# Self-Test: Binding Ribose-Phosphate Diphosphokinase

The target is ribose-phosphate diphosphokinase, possibly only one domain of it.

Target sequence: MSLGIQTYQGAVNPSHQQANFYRLPAASDENHYRLFQFGAGENHVQLLVSPAKRVTIYFGYRGDHSMIQLLLLTDALRRSGAEQIDLLLPYMPGARQDRVCNVGEALSVKVYASLINQQQYASVSVFDPHSDVTAALLDRVQVIDNHSFVAAIAAQLTGELVLVSPDAGANKKVFGLAKALKGMPVIRADKHRDVVNGHIIATEVFCDDLSGKTCLIVDDICAGGRTFIELAIKLKQKGAQSVILIVSHYEDKANELALRDAGIDRLFCTDSLGTPTHISSEFCDCHAVLSYMNY

Starting design: GESLLEYFMRMYKFIAMIPSDKGYVLFTFYDKKNKKYLYVVFPKKDLNSANALIESDKELTDEEAEELFEEVIRRLQ

The predicted pose of the binder on its target:
């Protein structure tokens, strides 16, 4: 006889109230559904609150298991009467793996996009996706840029603000941001290769003097943060008064001491990949990404 | 909770921001529902309150928005 079968008695009946917003992962004060696993490791979802006909799912990607949880939640919602489902997907999984770099590699962003597209969401909103490939692959996508997020931060900062584009690949986005910030100065940076050995040997900052400037390094994602360390050191060598790192997505992998030692005074991110737990709240200011997603 | 600026960011489309050296910031939003541009002046040190909110049927030019912002700042001083 199997002991892994769990019989659920509806401990919370659907009330007169229908939910039109479901968070995955759930907010601590929400009890709209439950997640669990069977003995073999299968994820499962059970709604505790009946959905309205039009619902929004906020999906914060938290590893590949959460993709299956999203699909199960979507199915449970439709079985229970949801007719139109909009998806808020602030972080697009696989977005940085958007081309085949080496023989035999998967095209990861396509695989994740295919799973999302199969759900036939009425809309899919993404926040500051890594590249245009995300928008090209997702059906009914709405791209939300980082402009409002960076503007909210910049509005609270003092001093003479300048934007820093960390490399040539970021230039288009950073100049677009500067336009929304009414022509905020942009300082470009790029990587240099040694012509003898072909290795990346330095980050160059294309300015002479940053005395009195508060430099905003703006990028879509921070993993370990190594790419920002050399840039921050160079900005400080040019006389930058302050260096602020602003990233839309933060993987909670940076070495705080290394960032501080490089001269980075603050890190701003969103909770698109979760609230950071391996970095101090005095150094890292994490914004709710939902504040910047129209819904 | 949610600041007033964060409320505007969630409810309306962000268009632009203009700072000043007088401690204020002008935000431009678009209200899709009412088809109005919103010009909102916040003190930089208190984004929970707005000093002015002006609606317009048309997006102001950069020069017009600067003039509006300067007029609002003059009235606040």
């Amino acid at each position: 006889m199997s002991l892994g079968i769990q019989t659920y008695q509806g401990a919370v009946n659907p009330s007169h109230q229908q939910a039109n917003f479901y968070r995955l992962p759930a907010a601590s004060d929400e009890n709209h559904y439950r997640l669990f696993q069977f003995g073999a490791g299968e994820n499962h979802v059970q709604l505790l609150v009946s959905p309205a006909k039009r619902v929004t799912i906020y999906f914060g990607y938290r590893g590949d298991h959460s993709m299956i949880q999203l699909l199960l939640l979507t199915d449970a919602l439709r079985r229970s009467g949801a007719e139109q489902i909009d998806l808020l997907l602030p972080y697009m999984p696989g977005a940085r793996q958007d081309r085949v770099c080496n023989v035999g590699e998967a095209l990861s962003v396509k695989v994740y996009a295919s799973l999302i597209n199969q759900q036939q969401y009425a809309s899919v909103s993404v926040f500051d996706p890594h590249s245009d490939v995300t928008a090209a692959l997702l059906d009914r996508v709405q791209v939300i840029d980082n402009h409002s997020f960076v503007a909210a931060i910049a509005a609270q900062l003092t001093g003479e603000l300048v934007l820093v584009s960390p490399d040539a690949g970021a230039n288009k986005k950073v100049f677009g941001l500067a336009k929304a910030l009414k022509g905020m100065p942009v300082i470009r940076a790029d990587k240099h290769r040694d012509v003898v050995n072909g290795h990346i040997i330095a980050t160059e900052v294309f300015c002479d003097d940053l005395s009195g400037k508060t430099c905003l390094i703006v990028d879509d994602i921070c993993a370990g943060g190594r790419t920002f360390i050399e840039l921050a050191i160079k900005l400080k060598q040019k006389g930058a008064q302050s260096v602020i790192l602003i990233v839309s997505h933060y993987e909670d992998k940076a070495n705080e001491l290394a960032l501080r030692d490089a001269g980075i005074d603050r890190l701003f991110c969103t909770d698109s990949l979760g609230t950071p737990t391996h970095i101090s709240s005095e150094f890292c200011d994490c914004h709710a990404v939902l504040s910047y997603m129209n819904y | 909770g949610e600041s007033l600026l964060e409320y505007f960011m969630r409810m309306y489309k962000f268009i632009a921001m203009i700072p000043s050296d007088k401690g204020y910031v002008l935000f431009t939003f678009y209200d899709k529902k009412n088809k109005k541009y919103l010009y909102v002046v916040f003190p930089k040190k208190d984004l929970n309150s707005a000093n002015a909110l002006i609606e317009s049927d048309k997006e102001l030019t950069d020069e017009e928005a600067e003039e509006l912002f300067e007029e609002v700042i003059r009235r606040l001083q």

All structures and outcomes here are computed: a structure prediction model scores each interface and that score decides the result, with no laboratory assay behind it.

## Helix 1 and strand 1

Step 1. Do the mutations E6D and R10D, both in the binder's helix 1, weaken or strengthen its association with the target?

Prediction: They weaken it, so the starting design remains the running best. Glu6 rests against the target's Ser291, and Asp6 has no steady contact. Arg10 packs against the target's Ser291 and Tyr295, while Asp10 only grazes them. The binder also shifts, and Met9 loses the target's Tyr292. A likely reason is that both new side chains are shorter, and one also reverses a charge. The two effects can't be separated.

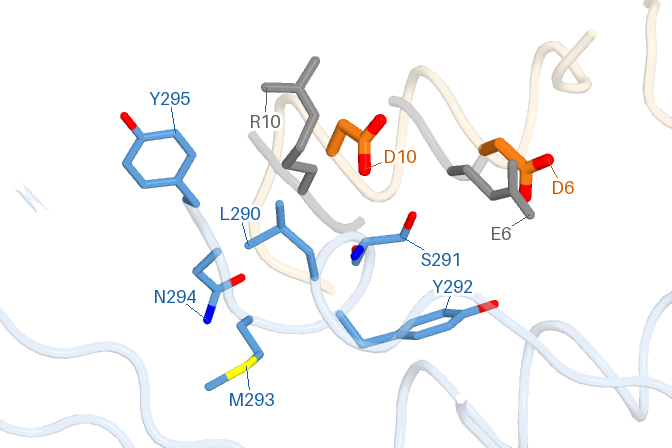
Close-up of R10D and E6D near the target's Ser291, Asn294 and Tyr295, with the old side chains gray, the new ones orange and the target blue. Dashes in these pictures mark polar contacts in a single prediction; only those that persist from model to model count as bonds in the text.

Step 2. True or false: a variant with E6L (helix 1), M17N (strand 1) and L47V (a loop) would outperform the running best in binding the target.

Prediction: False, it would underperform by a wide margin, and the starting design is kept. The model finds no reliable placement for this variant, so its contacts can't be read. In the running best, Met17 sits against the target's Ala151, Ala155 and Leu181. Polar Asn is probably a poor match for that greasy surface, though any of the three mutations could be responsible.

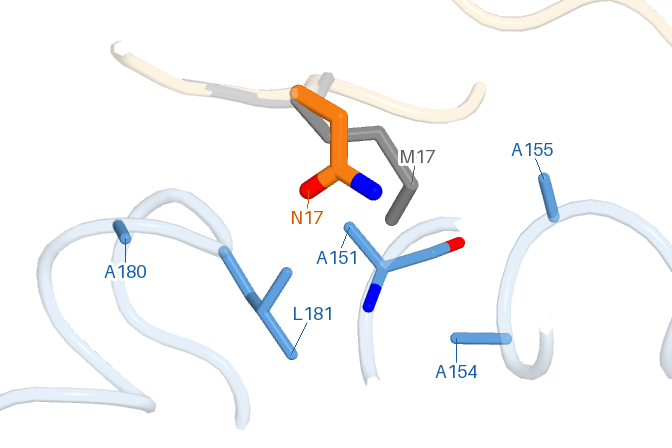
Close-up of M17N, laid onto the earlier design's pose, with the target's Ala151, Ala155 and Leu181.

Step 3. Is the variant with M9Q (helix 1) and V25I (strand 2) predicted to be the better binder here?

Prediction: No, predicted worse, and the starting design stays. Met9 packs on the target's Ser148, Ala152 and Tyr292. Gln9 gains hydrogen bonds to Ser148 and keeps Tyr292, but loses Ala152. Ile25 still touches the target's Ala155, as Val25 did. Perhaps the new polar bonds don't repay the lost nonpolar contact, but the binder also shifts and the mutations came together.

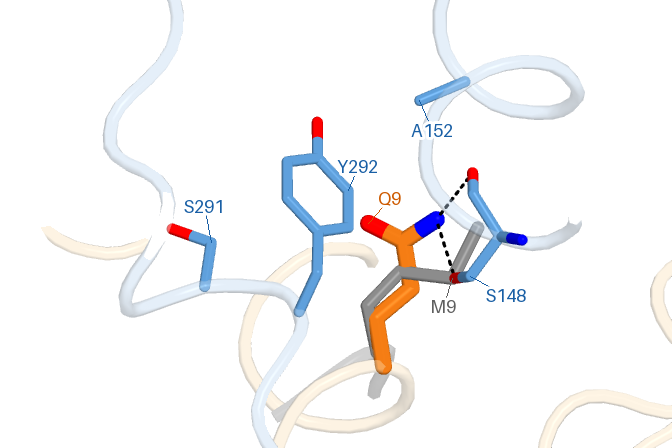
Close-up of M9Q with the target's Ser148, Ala152, Ser291 and Tyr292.

Step 4. Do L5Y (helix 1) and F14L (strand 1) weaken or strengthen the association of the binder with the target?

Prediction: They weaken it greatly, and the running best is unchanged. The pose is too uncertain to interpret. Before the change, Leu5 packs on the target's Ala152, and Phe14 covers the target's His147, Ser148 and Ala151. Leu14 is smaller and lacks the aromatic ring, which may leave that patch poorly filled. The bulkier Tyr5 could equally be to blame.

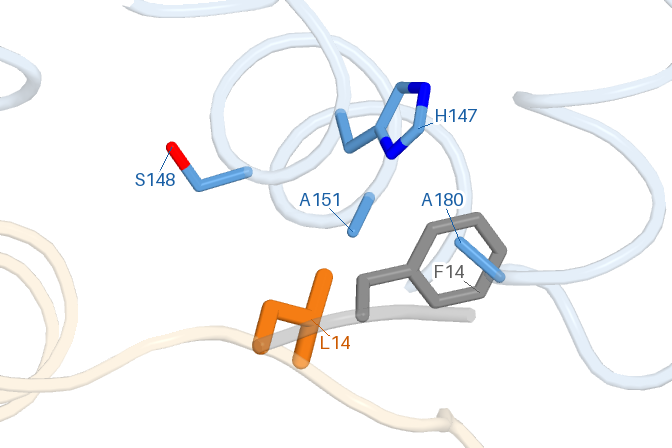
Close-up of F14L with the target's His147, Ser148, Ala151 and Ala180.

Step 5. True or false: a variant with R10H (helix 1), I18S (strand 1) and L47F (a loop) would outperform the running best.

Prediction: False, the two would tie, so the starting design is carried on. His10 and Ser18 touch the target only lightly, where Arg10 had packed on Ser291 and Tyr295 and Ile18 on Lys182. In return, Phe47 reaches the target's Ala155 as well as Gln156, and Met17 adds Ala154. The larger aromatic side chain may offset what the other two give up.

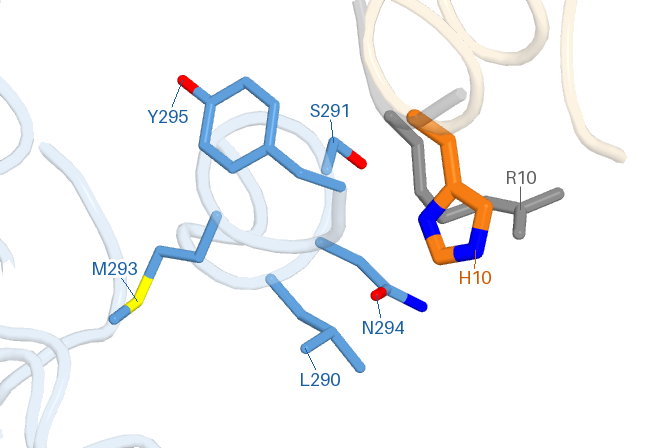
Close-up of R10H with the target's Leu290, Ser291, Asn294 and Tyr295.

Step 6. Is the variant with R10E (helix 1), F14L and I18V (both strand 1) predicted to be the better binder here?

Prediction: No, predicted far worse, and the starting design is retained. No dependable pose emerges, so there are no new contacts to compare. One possible reason is the reversed charge at position 10, another the loss of the ring at position 14. The combination cannot say which matters.

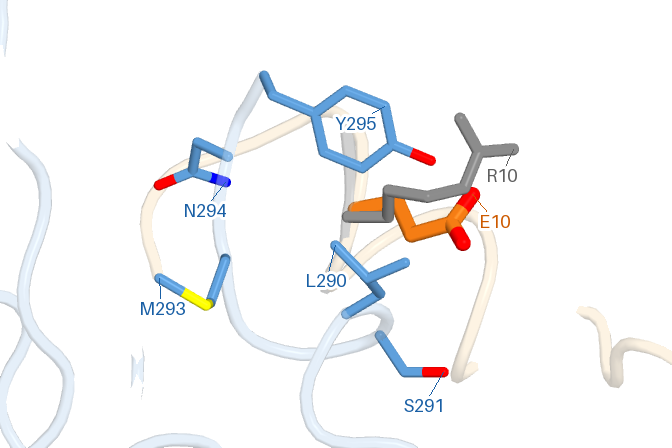
Close-up of R10E, laid onto the earlier design's pose, with the target's Ser291, Asn294 and Tyr295.

Step 7. Do R10V (helix 1) and F14Q (strand 1) weaken or strengthen the binder's association with the target?

Prediction: They weaken it severely, and the running best still stands. Again the model cannot place the binder reliably. Gln14 puts a polar side chain where Phe14 had packed on the target's His147, Ser148 and Ala151, a plausible cause. Val10, short and uncharged in place of Arg, may contribute too.

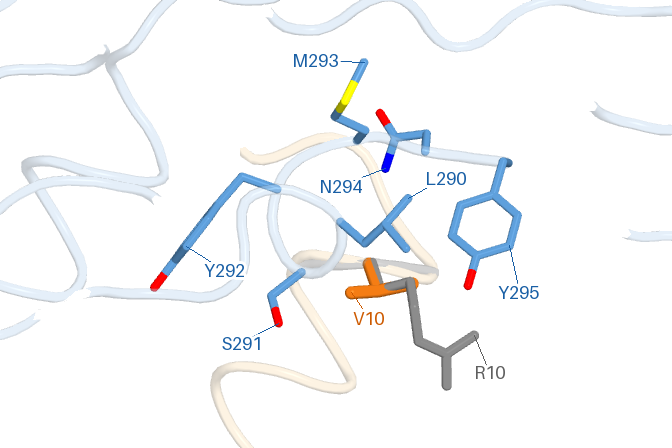
Close-up of R10V, laid onto the earlier design's pose, with the target's Ser291, Tyr292, Asn294 and Tyr295.

## Helix 1, the strands and the loop at position 44

Step 8. True or false: a variant with E6R, M9R (both helix 1) and A16S (strand 1) would outperform the running best.

Prediction: False, it would underperform badly, and the starting design is kept. Arg9 hydrogen-bonds to the target's Ser291 and keeps Tyr292, but gives up Ser148 and Ala152. Arg6 only skims Ser291. Ser16 holds Lys182 and adds Ala180, so its contacts suggest no harm. A charged side chain probably suits the small nonpolar surface at Ala152 poorly, though the share of each mutation is unknown.

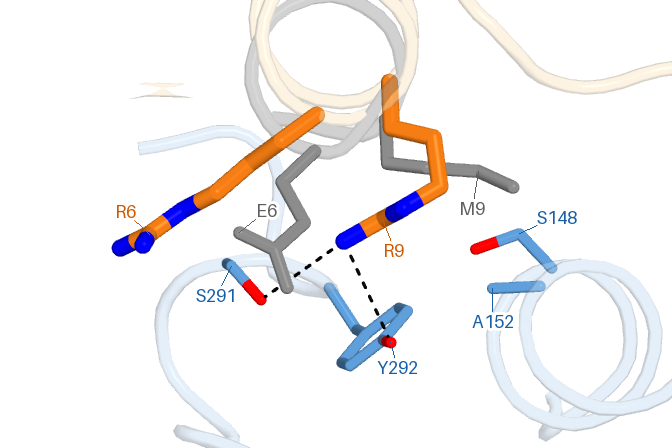
Close-up of M9R and E6R with the target's Ser148, Ala152, Ser291 and Tyr292.

Step 9. Is the variant with F14L (strand 1) and L47T (a loop) predicted to be the better binder here?

Prediction: No, predicted worse, so the running best does not change. Leu14 keeps the target's His147 and Ser148 but loses Ala151, and Thr47 hardly meets Gln156. The binder shifts, and Leu5 and Met17 lose alanine contacts as well. Both new side chains are smaller, which fits the thinner packing.

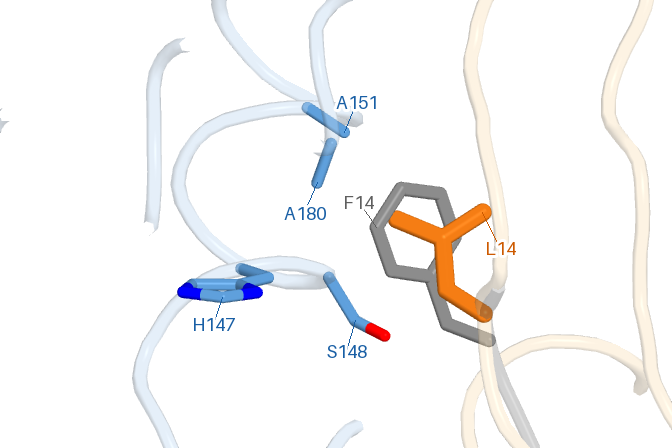
Close-up of F14L with the target's His147, Ser148, Ala151 and Ala180.

Step 10. Do L5W (helix 1) and K44F (a loop) weaken or strengthen the association of the binder with the target?

Prediction: They weaken it strongly, and the starting design goes forward again. The pose is not trustworthy enough to read. In the running best, the Lys44 side chain hydrogen-bonds to the backbone of the target's Leu157. The Phe side chain cannot form such a bond, which may explain part of the loss. Trp5 is a second suspect.

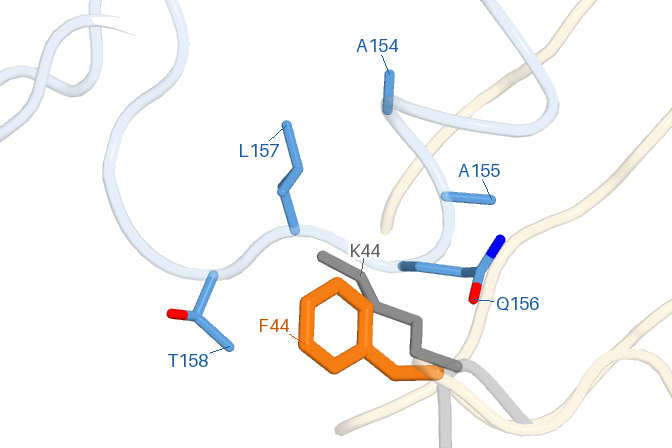
Close-up of K44F, laid onto the earlier design's pose, with the target's Ala155, Gln156 and Leu157.

Step 11. True or false: a variant with E6F, M9L (both helix 1) and M17Y (strand 1) would outperform the running best.

Prediction: False, it would underperform, and the starting design is kept. Phe6 packs on the target's Ala152 and Tyr292, and Tyr17 gains Ala154 while keeping its earlier partners. Leu9, however, has only light contacts, and the backbone hydrogen bonds from Arg10 to Ser291 and from Tyr12 to Asn294 disappear. The extra bulk may push the binder out of place, since its pose shifts.

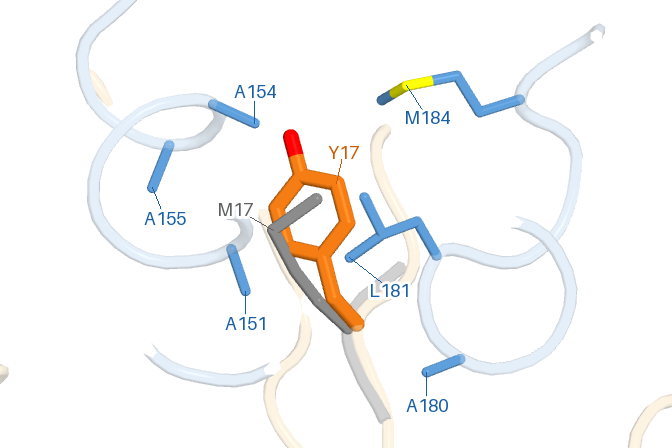
Close-up of M17Y with the target's Ala151, Ala154, Ala155 and Leu181.

Step 12. Is the variant with the single mutation M9I, in helix 1, predicted to be the better binder here?

Prediction: Yes, predicted better, and it becomes the running best. Ile9 keeps the target's Ala152 and Tyr292 but drops Ser148 and the backbone hydrogen bond to Asn294. Elsewhere Leu47 gains Ala155, while Arg10, Tyr12 and Met17 each lose a contact. The tally doesn't explain the gain. At most, Ile keeps the site nonpolar.

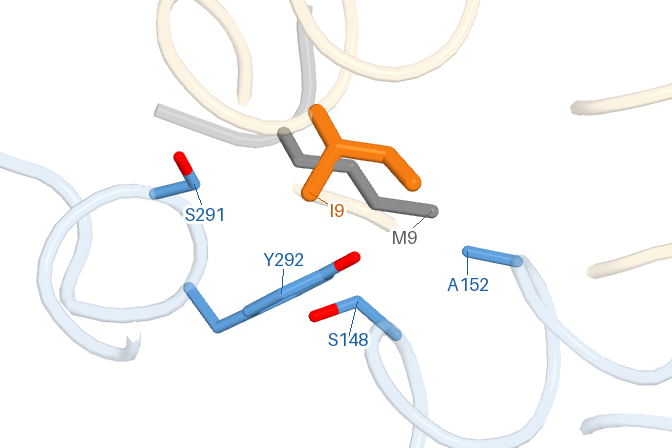
Close-up of M9I with the target's Ser148, Ala152, Ser291 and Tyr292.

## The loop at position 44, strand 1 and helix 1

Step 13. Does the single mutation K44R, in the loop, weaken or strengthen the association of the binder with the target?

Prediction: It does neither, so the M9I design remains the running best. The Arg44 side chain hydrogen-bonds to the backbone of the target's Ala154, Ala155 and Leu157, where Lys44 reached only Leu157. Both pack on Ala155. Arg keeps the positive charge and hydrogen-bonding ability of Lys, which fits a tie, even with more bonds drawn.

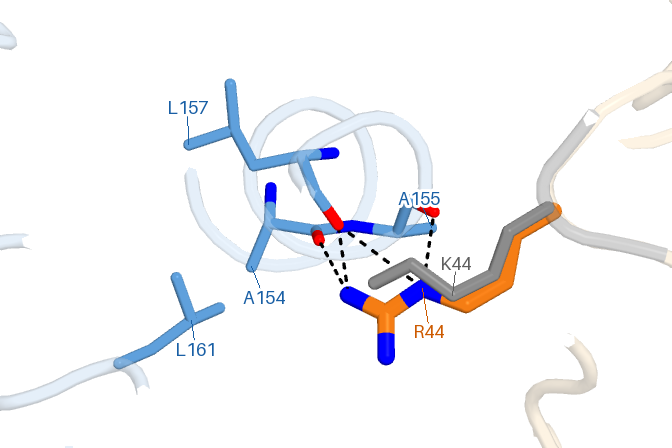
Close-up of K44R with the target's Ala154, Ala155, Leu157 and Leu161.

Step 14. True or false: a variant with Y7E (helix 1), I18M (strand 1) and K44R (the loop) would outperform the running best.

Prediction: True, it would outperform it, and all three mutations are carried forward. Met18 packs on the target's Lys182, which Ile18 only brushed. Position 7 has no steady contact before or after. Since K44R alone ties, the gain probably needs Y7E, I18M or the combination. Met's longer, flexible side chain may help it reach Lys182.

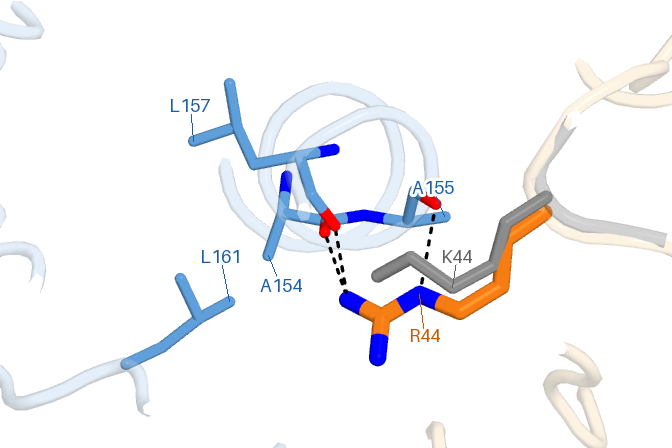
Close-up of K44R with the target's Ala154, Ala155, Leu157 and Leu161.

Step 15. Is the variant with P19L (strand 1) and R44Q (the loop) predicted to be the better binder here?

Prediction: Yes, predicted better, and it becomes the running best. Leu19 packs on the target's Leu161, whereas Pro19 had only a faint contact with Lys182. Gln44 still hydrogen-bonds to the backbone of Ala155 and Leu157, but not Ala154. Some helix 1 contacts vanish. The new nonpolar pairing is a reasonable explanation, though the two mutations were not tested apart.

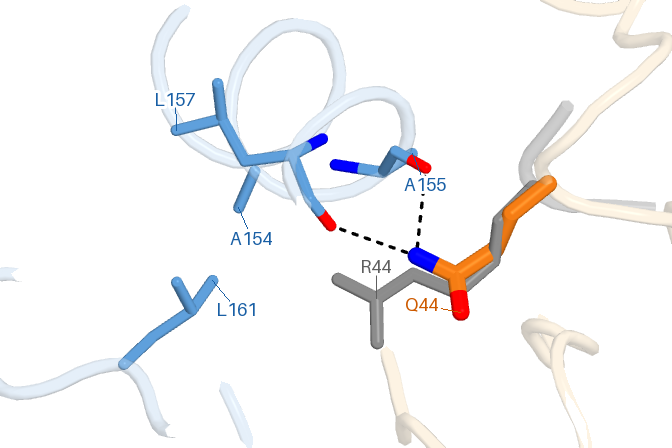
Close-up of R44Q with the target's Ala154, Ala155, Leu157 and Leu161.

Step 16. Does the single mutation D46N, in the loop, weaken or strengthen the association of the binder with the target?

Prediction: It does neither, and the running best keeps Asp46. Neither Asp46 nor Asn46 has a steady contact with the target, so losing this negative charge probably matters little.

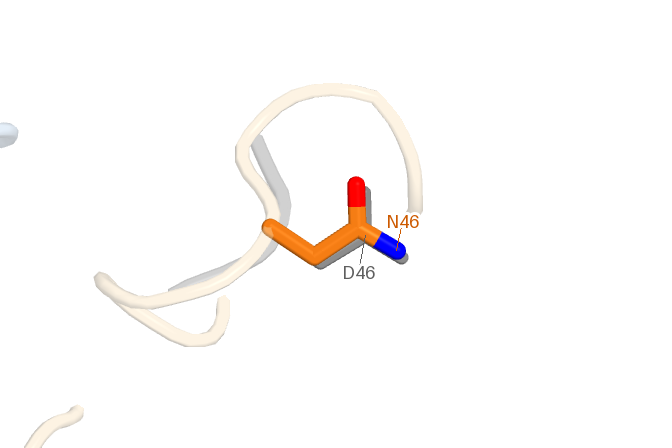
Close-up of D46N, with no target residue close enough to be drawn.

Step 17. True or false: a variant with E6M (helix 1), P43S (strand 3) and S49A (a loop) would outperform the running best.

Prediction: True, it would outperform it, and it becomes the running best. Met6 packs on the target's Tyr292, which Glu6 only grazed. Positions 43 and 49 have no steady contact before or after, and Val25 loses Ala155. A nonpolar side chain plausibly suits the aromatic Tyr292 better than a charged one, but the other two mutations may also contribute.

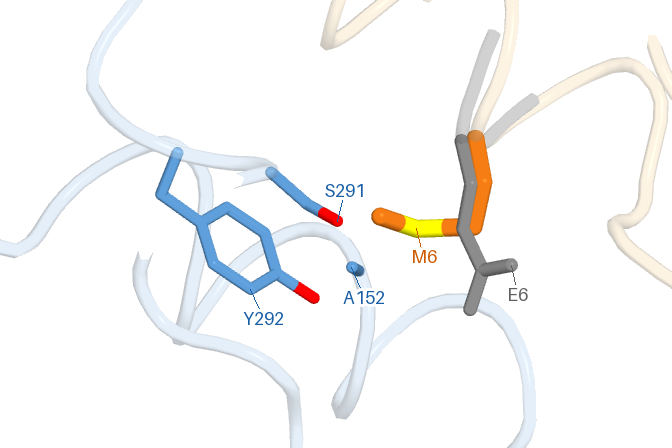
Close-up of E6M with the target's Ala152, Ser291 and Tyr292.

## The whole interface

The last variant is the best overall, and is predicted to be far better than the starting design.

Final design: GESLLMEFIRMYKFIAMMLSDKGYVLFTFYDKKNKKYLYVVFSQKDLNAANALIESDKELTDEEAEELFEEVIRRLQ

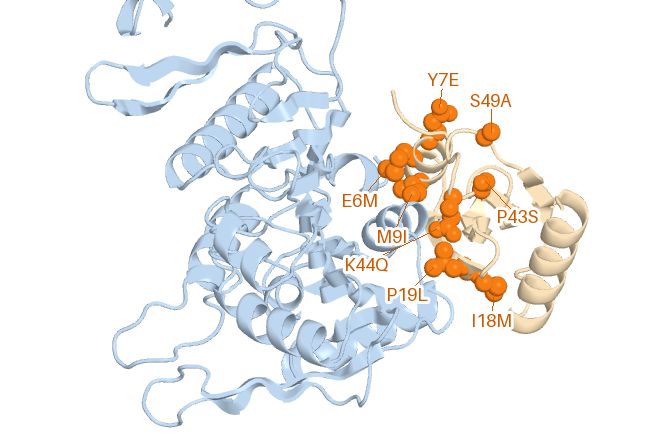
The whole final complex, with the target pale blue, the binder pale orange and the side chains that differ from the start as orange spheres.

## What this target wants from a binder

The predictions favor a mostly nonpolar face on helix 1 and strand 1. At position 9, Ile is favored against the target's Ala152 and Tyr292, and its benefit was seen alone. Gln, Arg and Leu there appear only in weaker combinations. At position 6, Met is favored beside Tyr292, but nonpolar character alone is no guarantee, because Leu and Phe both sit in losing groups.

Phe14 and Met17 are best left in place. Every group that replaced either one is predicted to be weaker, though none isolates the position. Met18 against Lys182 and Leu19 against Leu161 belong to improved groups, so their individual credit is open.

Position 44 wants a side chain that can hydrogen-bond to the target's backbone near Leu157. Lys, Arg and Gln all do so, while Phe appears in a much weaker pair. Asp62 forms a salt bridge with the target's Lys182 and was never varied, so keeping it is the cautious choice.

What to avoid, as far as these predictions go, is a polar or charged side chain at position 9, a smaller or polar one at 14, and an acid at 10. Large aromatics at position 5 also appear only in much weaker pairs.